Scientist: The target is a nonstructural protein from unclassified Microviridae: MTQRAVLAVFDSAVQAYGQPIFVAHVGAGVRSFQDEVQRPAQDNSLHMHSEDYHLSHIADYDEETGAFTVPREGVRVLIRGKDVPKKEHQA

The starting antibody Fv, numbered sequentially along each chain, is: VH: EVQLVESGGSVVQPGRALRLSCAASGITFSDYFMYWVRQAPGKGLEWLGYIFNYGNFTYYADSVKGRFTISRDNSKNTLYLQMNSLRIEDTAVYYCAKDGGSGSSFDDYMDVWGQGTTVTVSS VL: QSVLTQPRSVSGSPGQSVTISCTGTSSDVVNINPISWYQQHPGKAPKFMIYDVTKRPSGVPDRFSGSKSGNTASLIISGLQAEDEADYYCSSIANTTYIVFGGGTQLTVL

Backbone model:
Amino acid sequence: MTQRAVLAVFDSAVQAYGQPIFVAHVGAGVRSFQDEVQRPAQDNSLHMHSEDYHLSHIADYDEETGAFTVPREGVRVLIRGKDVPKKEHQA
Amino acid sequence: EVQLVESGGSVVQPGRALRLSCAASGITFSDYFMYWVRQAPGKGLEWLGYIFNYGNFTYYADSVKGRFTISRDNSKNTLYLQMNSLRIEDTAVYYCAKDGGSGSSFDDYMDVWGQGTTVTVSS
Amino acid sequence: QSVLTQPRSVSGSPGQSVTISCTGTSSDVVNINPISWYQQHPGKAPKFMIYDVTKRPSGVPDRFSGSKSGNTASLIISGLQAEDEADYYCSSIANTTYIVFGGGTQLTVL
Repeated sequence: MTQRAVLAVFDSAVQAYGQPIFVAHVGAGVRSFQDEVQRPAQDNSLHMHSEDYHLSHIADYDEETGAFTVPREGVRVLIRGKDVPKKEHQA
Repeated sequence: EVQLVESGGSVVQPGRALRLSCAASGITFSDYFMYWVRQAPGKGLEWLGYIFNYGNFTYYADSVKGRFTISRDNSKNTLYLQMNSLRIEDTAVYYCAKDGGSGSSFDDYMDVWGQGTTVTVSS
Repeated sequence: QSVLTQPRSVSGSPGQSVTISCTGTSSDVVNINPISWYQQHPGKAPKFMIYDVTKRPSGVPDRFSGSKSGNTASLIISGLQAEDEADYYCSSIANTTYIVFGGGTQLTVL
């Protein structure tokens, strides 16, 4: 039986979550979010306006039953864009 | 060469507190999620929790939630485990371990382990 | 604690193959993708052997392999050698936020 974490980026400028993503573990989403915040590009709003965004764990999804449930630890902010430091040696 | 070295294990009485340290070398420490795992004598491995690479979020196993705190100081390349309200069943070898993922990769496995530090809780 | 079930022990003769199973159980669903395997000799720290079900890190002999079928992952050790005698643990994700180990399997080489 397989569950997915349902994660979404909150945009505080519009007070709304973006389209959710599904990952096997919250850590994968956290790494992807951190990397995107750190990716320099003018069309990358997570980079250009990182202070407006945070990543949240909003649900778990059961692939066998189709059920969505509240995460075991509750709906939680995992990481804020403003807490992702600049990295000069990012690979 | 990546190395993790735990320290701080000792013999303590039930109800006391103890702080373990894990010194990392040979890596950019702030790139990696870190884990604590313990092993009671003659028993299997028990995951205790982990901490994100920037240190702003932690998860804990139910067995230690509320009693143990994981923290890190990326400027000192050091991971910590604060253990409060110690019980006899907390007697174990305590390992720190590094998540294998780096950059944009997340692997959720423990590719480098320390040699462990022994905590004995007895009256 | 364990939602990953492993046999308590397995044995094999030098040169043969053994399989160690790891089966997910209960409503605290374990995602068998990814799963990792660790080897532990007595008195030593665990050694990382297999990740992401089938992948070997650098330095692990190719006689160690992993597979999955349904809710069961397997560690396969071919060409069994005396130094393979150790405890073996599987590990995976539980509840999308936790990591869990199986109970461990003691491999004896006869």

Colleague: Every structure and binding outcome here comes from prediction rather than measurement.

Scientist: Would heavy Y32W/light V29I mature affinity?

Colleague: No, predicted affinity erodes, so the starting design remains our reference, the best so far. Heavy Y32 only grazes target R31, and light V29 target M1. The variant has no reliable pose, so the contacts leave the loss unexplained.

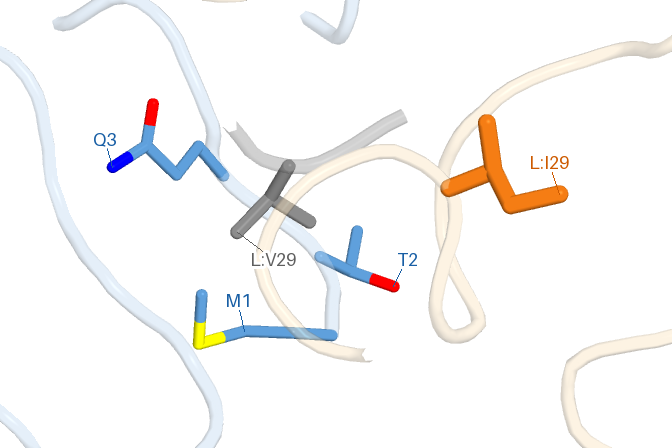
Light V29I overlaid on the earlier pose near target M1, T2 and Q3, with the old side chain gray, the new orange and target residues blue. Throughout, dashed lines are the polar contacts of just the one model drawn; the description keeps to bonds found in a majority of the models.

Scientist: Does heavy F52H/heavy T58G/light V30F bind better or worse than the reference?

Colleague: Far worse in prediction, with no dependable pose. In the reference, heavy F52 rests against target V30 and L78, while the other two contribute little contact. A polar histidine may suit that hydrophobic patch poorly, and glycine may loosen the loop.

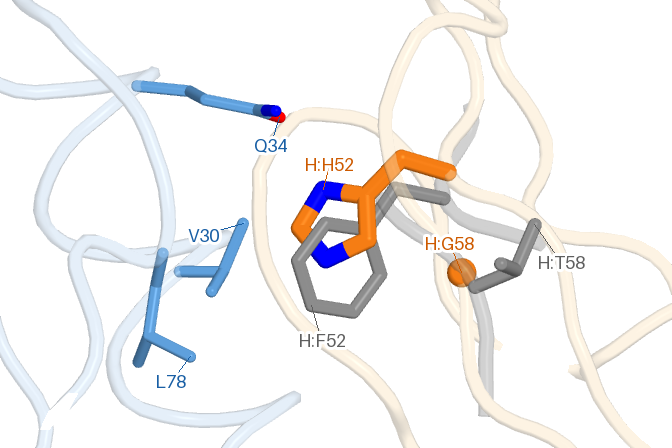
Heavy F52H/T58G overlaid on the earlier pose near target V30, Q34 and L78.

Scientist: Rate heavy D99E/light V29S as positive, negative or null for affinity.

Colleague: Positive, as predicted here, and it becomes the reference. Heavy E99 keeps the salt bridge to target R31, perhaps more comfortably with its longer reach, while light S29 gives up a faint contact with target M1. Elsewhere, heavy N56 gains packing against target I79. Neither edit can take sole credit.

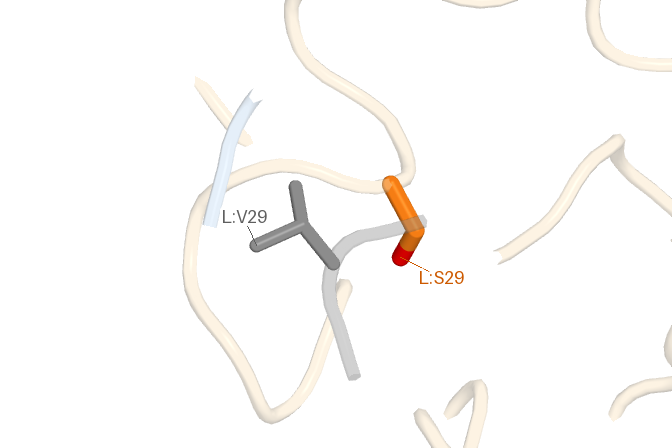
Light V29S, with the old binder overlaid on the new pose and no target residue close enough to draw.

Scientist: Is heavy F57E/heavy D108W/light N95D bad news for binding?

Colleague: No, modelled binding rises, and all three carry forward. Heavy 57 trades packing against target L78 for a salt bridge to R76. Light 95, previously without a stable contact, pairs with target R72, while heavy 108 stays unengaged. Matching those arginines with acids plausibly explains the gain.

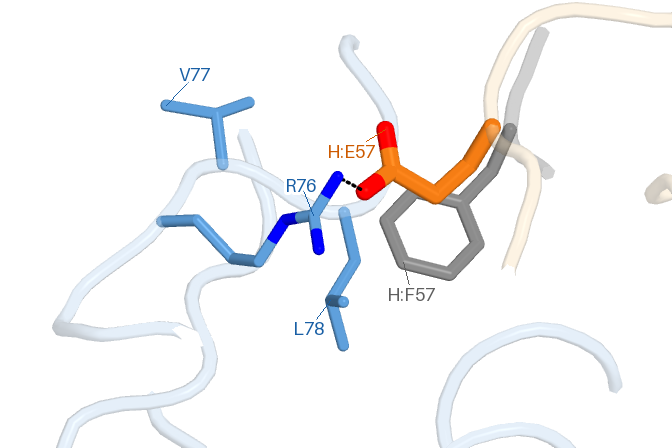
Heavy F57E beside target R76, V77 and L78.

Scientist: What happens to binding with heavy E57I/W108H?

Colleague: Predicted binding decreases. Heavy I57 lies against target R76 and L78 but cannot make the salt bridge. Heavy 108 has no stable contact either way, which suggests that charge pairing at heavy 57 is worth more than hydrophobic packing.

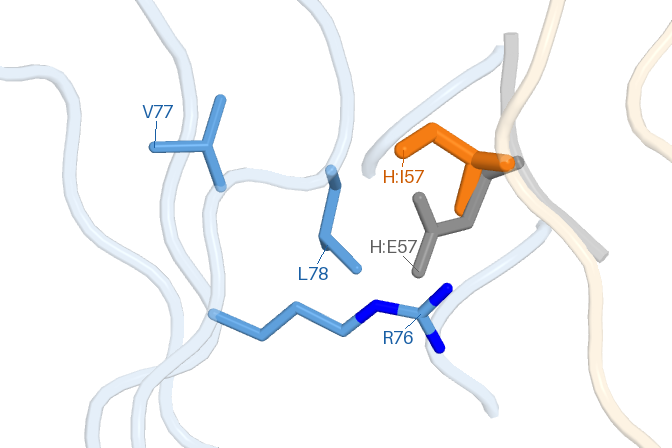
Heavy E57I beside target R76, V77 and L78.

Scientist: What's the binding outcome of light I93N/D95W?

Colleague: No meaningful shift is predicted, so the reference stands. Light N93 still sits against target H25 and adds a hydrogen bond to the A24 backbone. Light W95 replaces the salt bridge to target R72 with packing. Either that bridge is dispensable or the new contacts compensate.

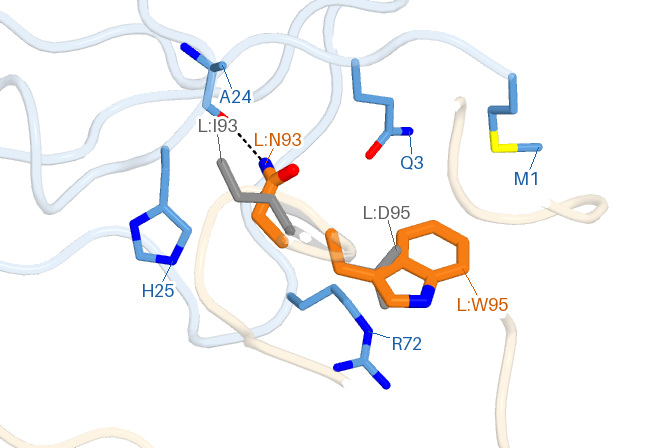
Light I93N/D95W near target A24, H25 and R72.

Scientist: Would heavy D31E/heavy N53G/light Y98T count as affinity maturation?

Colleague: No, computed affinity stays flat. Heavy E31 adds a salt bridge to target K87, but heavy G53 loses the hydrogen bond to target Q34. Light 98 exchanges its contacts with target R72 and E73 for a backbone hydrogen bond to H25. Gains and losses may cancel.

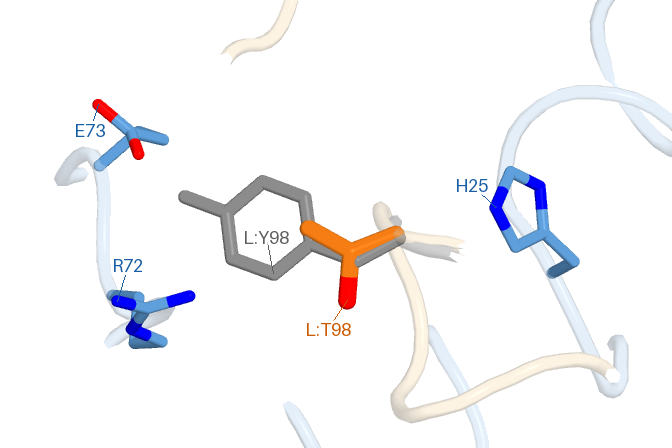
Light Y98T near target H25, R72 and E73.

Scientist: Is heavy F52I/heavy Y54N/light D28T better or worse than the reference?

Colleague: Worse; predicted binding drops. Heavy I52 still meets target V30, and light T28 just brushes target M1. Heavy 54 loses packing against target Q34 and P85 and a hydrogen bond to Q38, bonding to the D83 backbone instead. Removing two aromatic rings probably leaves less surface buried.

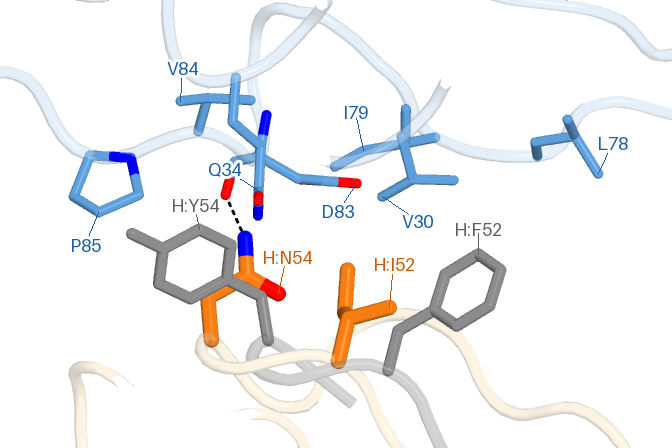
Heavy F52I/Y54N near target V30, Q34, D83 and P85.

Scientist: Positive, negative or null for heavy F52W/light T96R?

Colleague: Strongly negative in prediction, with no trustworthy pose. Light T96 normally nestles against target Q3, R4 and A5 and hydrogen-bonds to D60 and the V26 backbone. Arginine may not fit there, though tryptophan at heavy 52 could also crowd target V30.

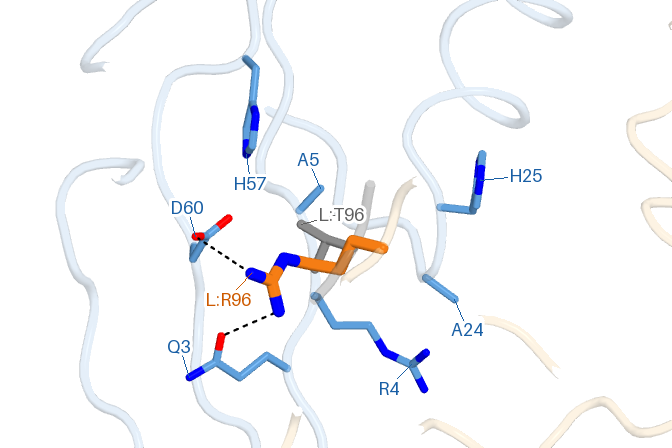
Light T96R near target Q3, R4, A5 and D60.

Scientist: Frankly, is heavy N56M/light D28T/light Y98Q bad news?

Colleague: No, the prediction is neutral. Heavy 56 lets go of target I79, while light T28 gains a hydrogen bond to target E64. Light Q98 leaves target R72 and E73 for a backbone bond to H25, as threonine does, so the tyrosine looks replaceable.

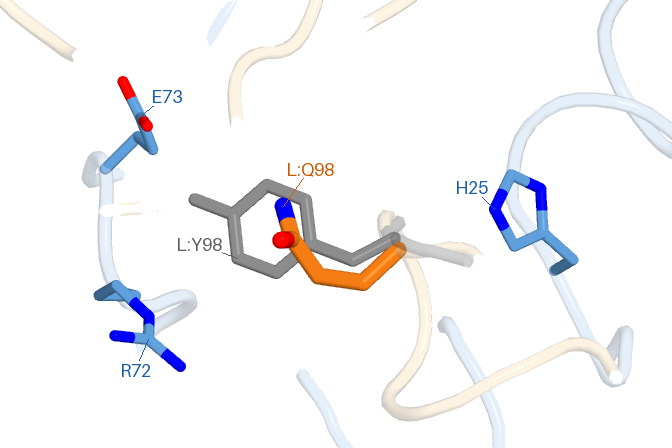
Light Y98Q near target H25, R72 and E73.

Scientist: Suppose heavy Y32D/heavy F52Y/light N31R goes in. What happens?

Colleague: Modelled binding stays put, as does the reference. Heavy Y52 preserves the packing against target V30, suggesting that a similar ring is tolerated. Heavy 32 still only skims target R31, and light 31 swaps packing against target M1 for a glancing contact with E64.

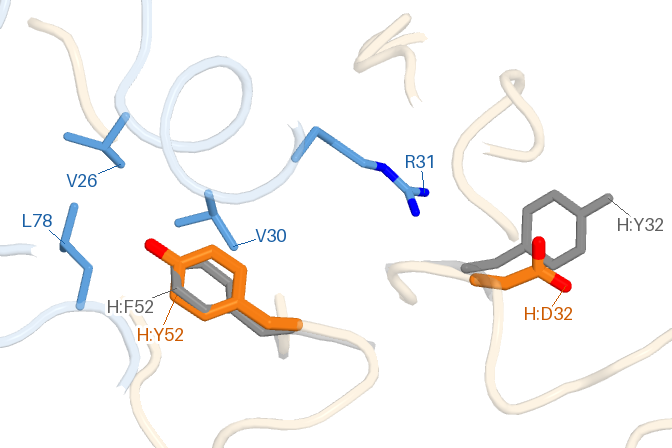
Heavy Y32D/F52Y near target V26, V30, R31 and L78.

Scientist: What's the outcome of light T97Y/Y98D?

Colleague: A predicted reduction. Light Y97 adds contacts with target H57 and L78, but light D98 loses those with target R72 and E73, and the light D95 salt bridge disappears. The bulky ring at light 97 may displace its neighbours, so extra contacts need not help.

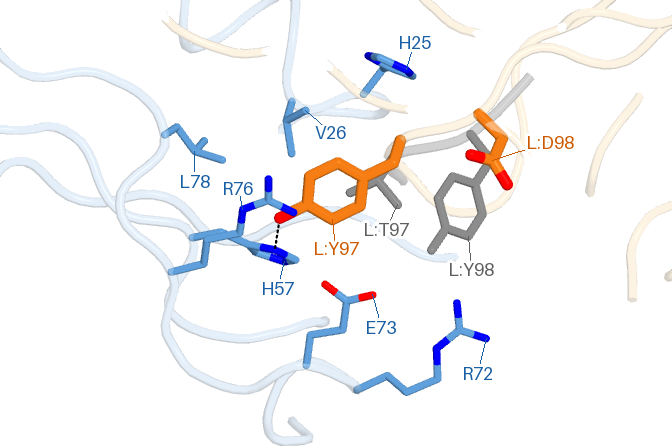
Light T97Y/Y98D near target H25, H57, R72, E73 and L78.

Scientist: Would heavy E57H/light N31S/light T97L mature affinity?

Colleague: No, predicted affinity erodes sharply. The edits remove the acid paired with target R76, shorten a residue resting on target M1 and enlarge one against target V26. Losing the salt bridge is a plausible contributor, but without a reliable pose the cause is uncertain.

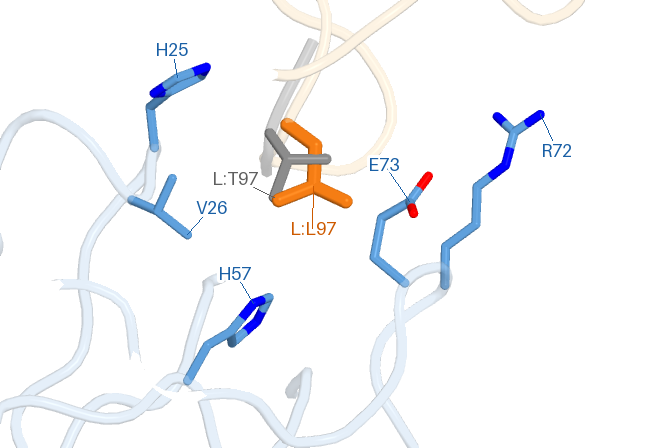
Light T97L near target H25, V26 and H57.

Scientist: Better or worse with heavy Y54N/heavy F106S/light T97N?

Colleague: Much worse, by prediction, and the pose is unresolved. In the reference, heavy Y54 covers target Q34 and P85, heavy F106 covers target G27 and A28, and light T97 meets target V26. Small polar replacements probably cannot supply that nonpolar surface.

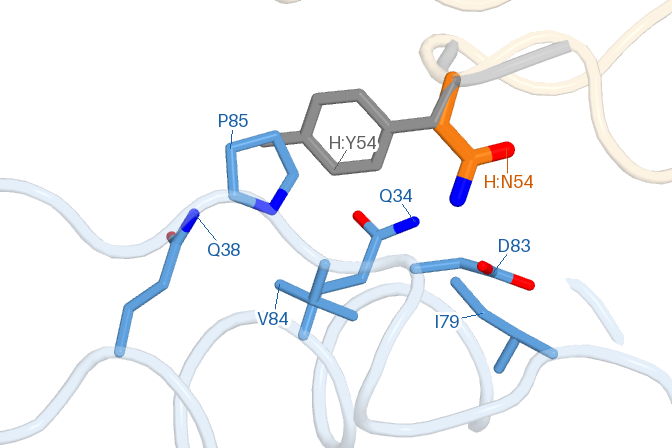
Heavy Y54N overlaid on the earlier pose near target Q34, Q38 and P85.

Scientist: How would you rate heavy T58A/light I93Y?

Colleague: Positive for predicted affinity, making it the reference. Heavy 58 goes from grazing target R76 to bonding with it through the backbone, and neighbouring heavy Y59 settles against target L78. Light Y93 keeps the contact with target H25, now with an aromatic ring. Either edit could be responsible.

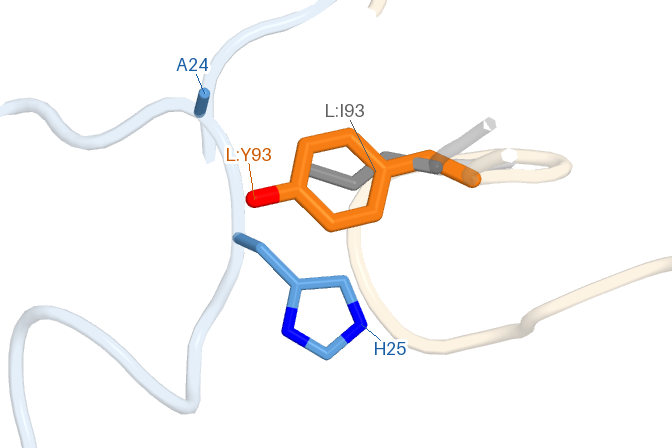
Light I93Y beside target A24 and H25.

Scientist: Is heavy S104H/light I32N/light Y98E bad news for binding?

Colleague: No, computed binding rises, and this trial sets the reference. Light N32 adds a hydrogen bond to target T2, as does nearby light D28. Light E98 trades the tyrosine's contacts for a backbone bond to target H25, despite lying near the like-charged E73. Heavy 104 remains marginal. The bonds to target T2 may explain the gain.

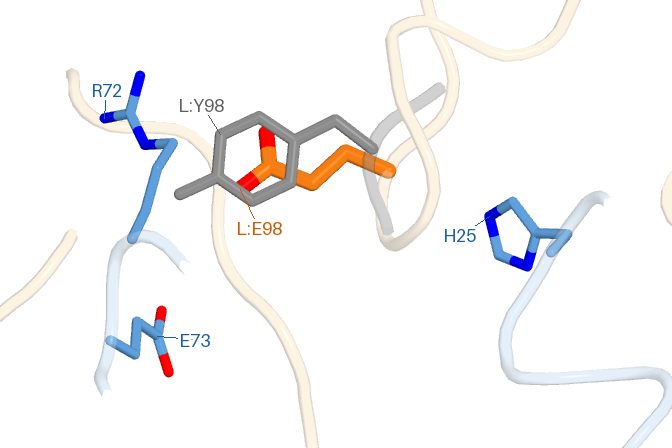
Light Y98E near target H25, R72 and E73.

Scientist: What happens on introducing heavy F33W/heavy F106L/light D28P?

Colleague: Predicted binding falls steeply. Heavy W33 keeps target G27 and V30 but loses R31, heavy L106 releases target H25, G27 and A28, and light P28 loses the hydrogen bonds to target M1 and T2. The hold on both the target's helix and its N-terminus seems to suffer.

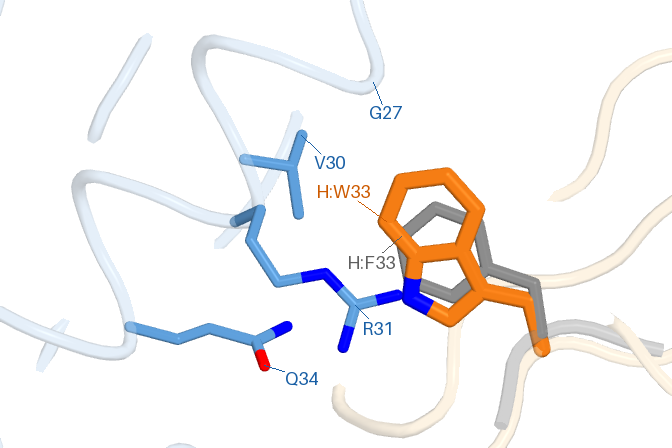
Heavy F33W near target G27, V30, R31 and Q34.

Scientist: What's the binding outcome of heavy D31G/heavy G55S/light T97I?

Colleague: A reduction is expected. Heavy G31 retains its backbone bond to target R31, and heavy S55 gains a bond to the target L78 backbone. However, light I97 shifts from target V26 to H57, and light D28 and E98 each lose a hydrogen bond, perhaps because the light loops sit differently.

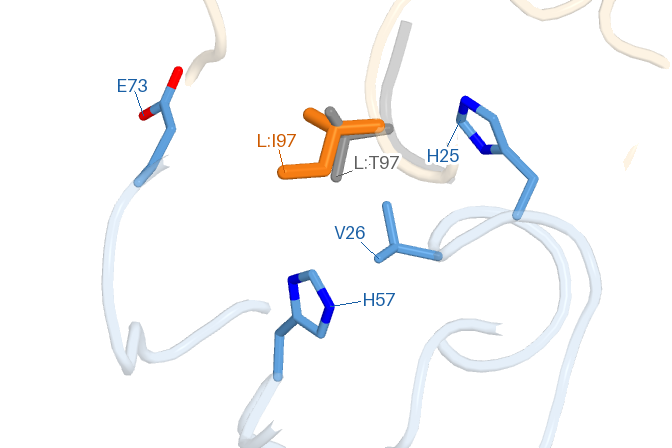
Light T97I near target H25, V26 and H57.

Scientist: Which design is best overall?

Colleague: The one carrying heavy F57E/T58A/D99E/S104H/D108W and light V29S/I32N/I93Y/N95D/Y98E. It is predicted to bind far better than the start, with a confidently modelled interface: VH: EVQLVESGGSVVQPGRALRLSCAASGITFSDYFMYWVRQAPGKGLEWLGYIFNYGNEAYYADSVKGRFTISRDNSKNTLYLQMNSLRIEDTAVYYCAKEGGSGHSFDWYMDVWGQGTTVTVSS VL: QSVLTQPRSVSGSPGQSVTISCTGTSSDSVNNNPISWYQQHPGKAPKFMIYDVTKRPSGVPDRFSGSKSGNTASLIISGLQAEDEADYYCSSYADTTEIVFGGGTQLTVL

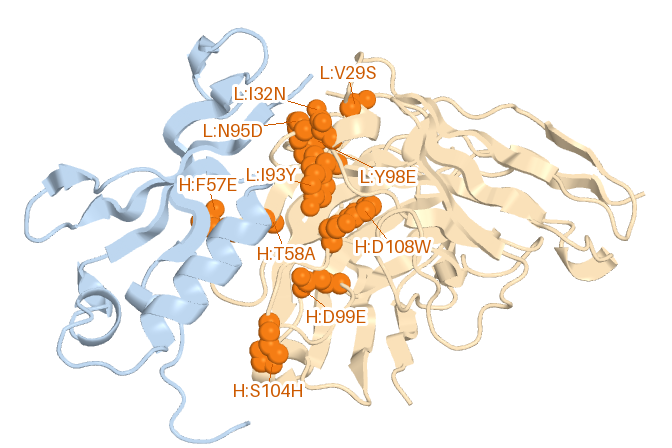
The whole final complex, with the target pale blue, the binder pale orange and side chains that differ from the start as orange spheres.

Scientist: So what does this target want from a binder?

Colleague: The predictions favor acids facing its arginines: heavy E57 for target R76 and R80, and heavy E99 for target R31. They favor aromatic rings around target H25 through Q34, supplied by heavy F33, F52, Y54 and F106 and light Y93. Compact polar residues suit the target's N-terminus and the area around its V26, notably light N32, T96 and T97. Light 98 accepts several replacements.

They disfavor replacing heavy E57, shrinking heavy Y54 or F106, straying from phenylalanine or tyrosine at heavy 52, and enlarging light T96 or T97. Because every trial combines edits, these preferences for individual positions remain inferences.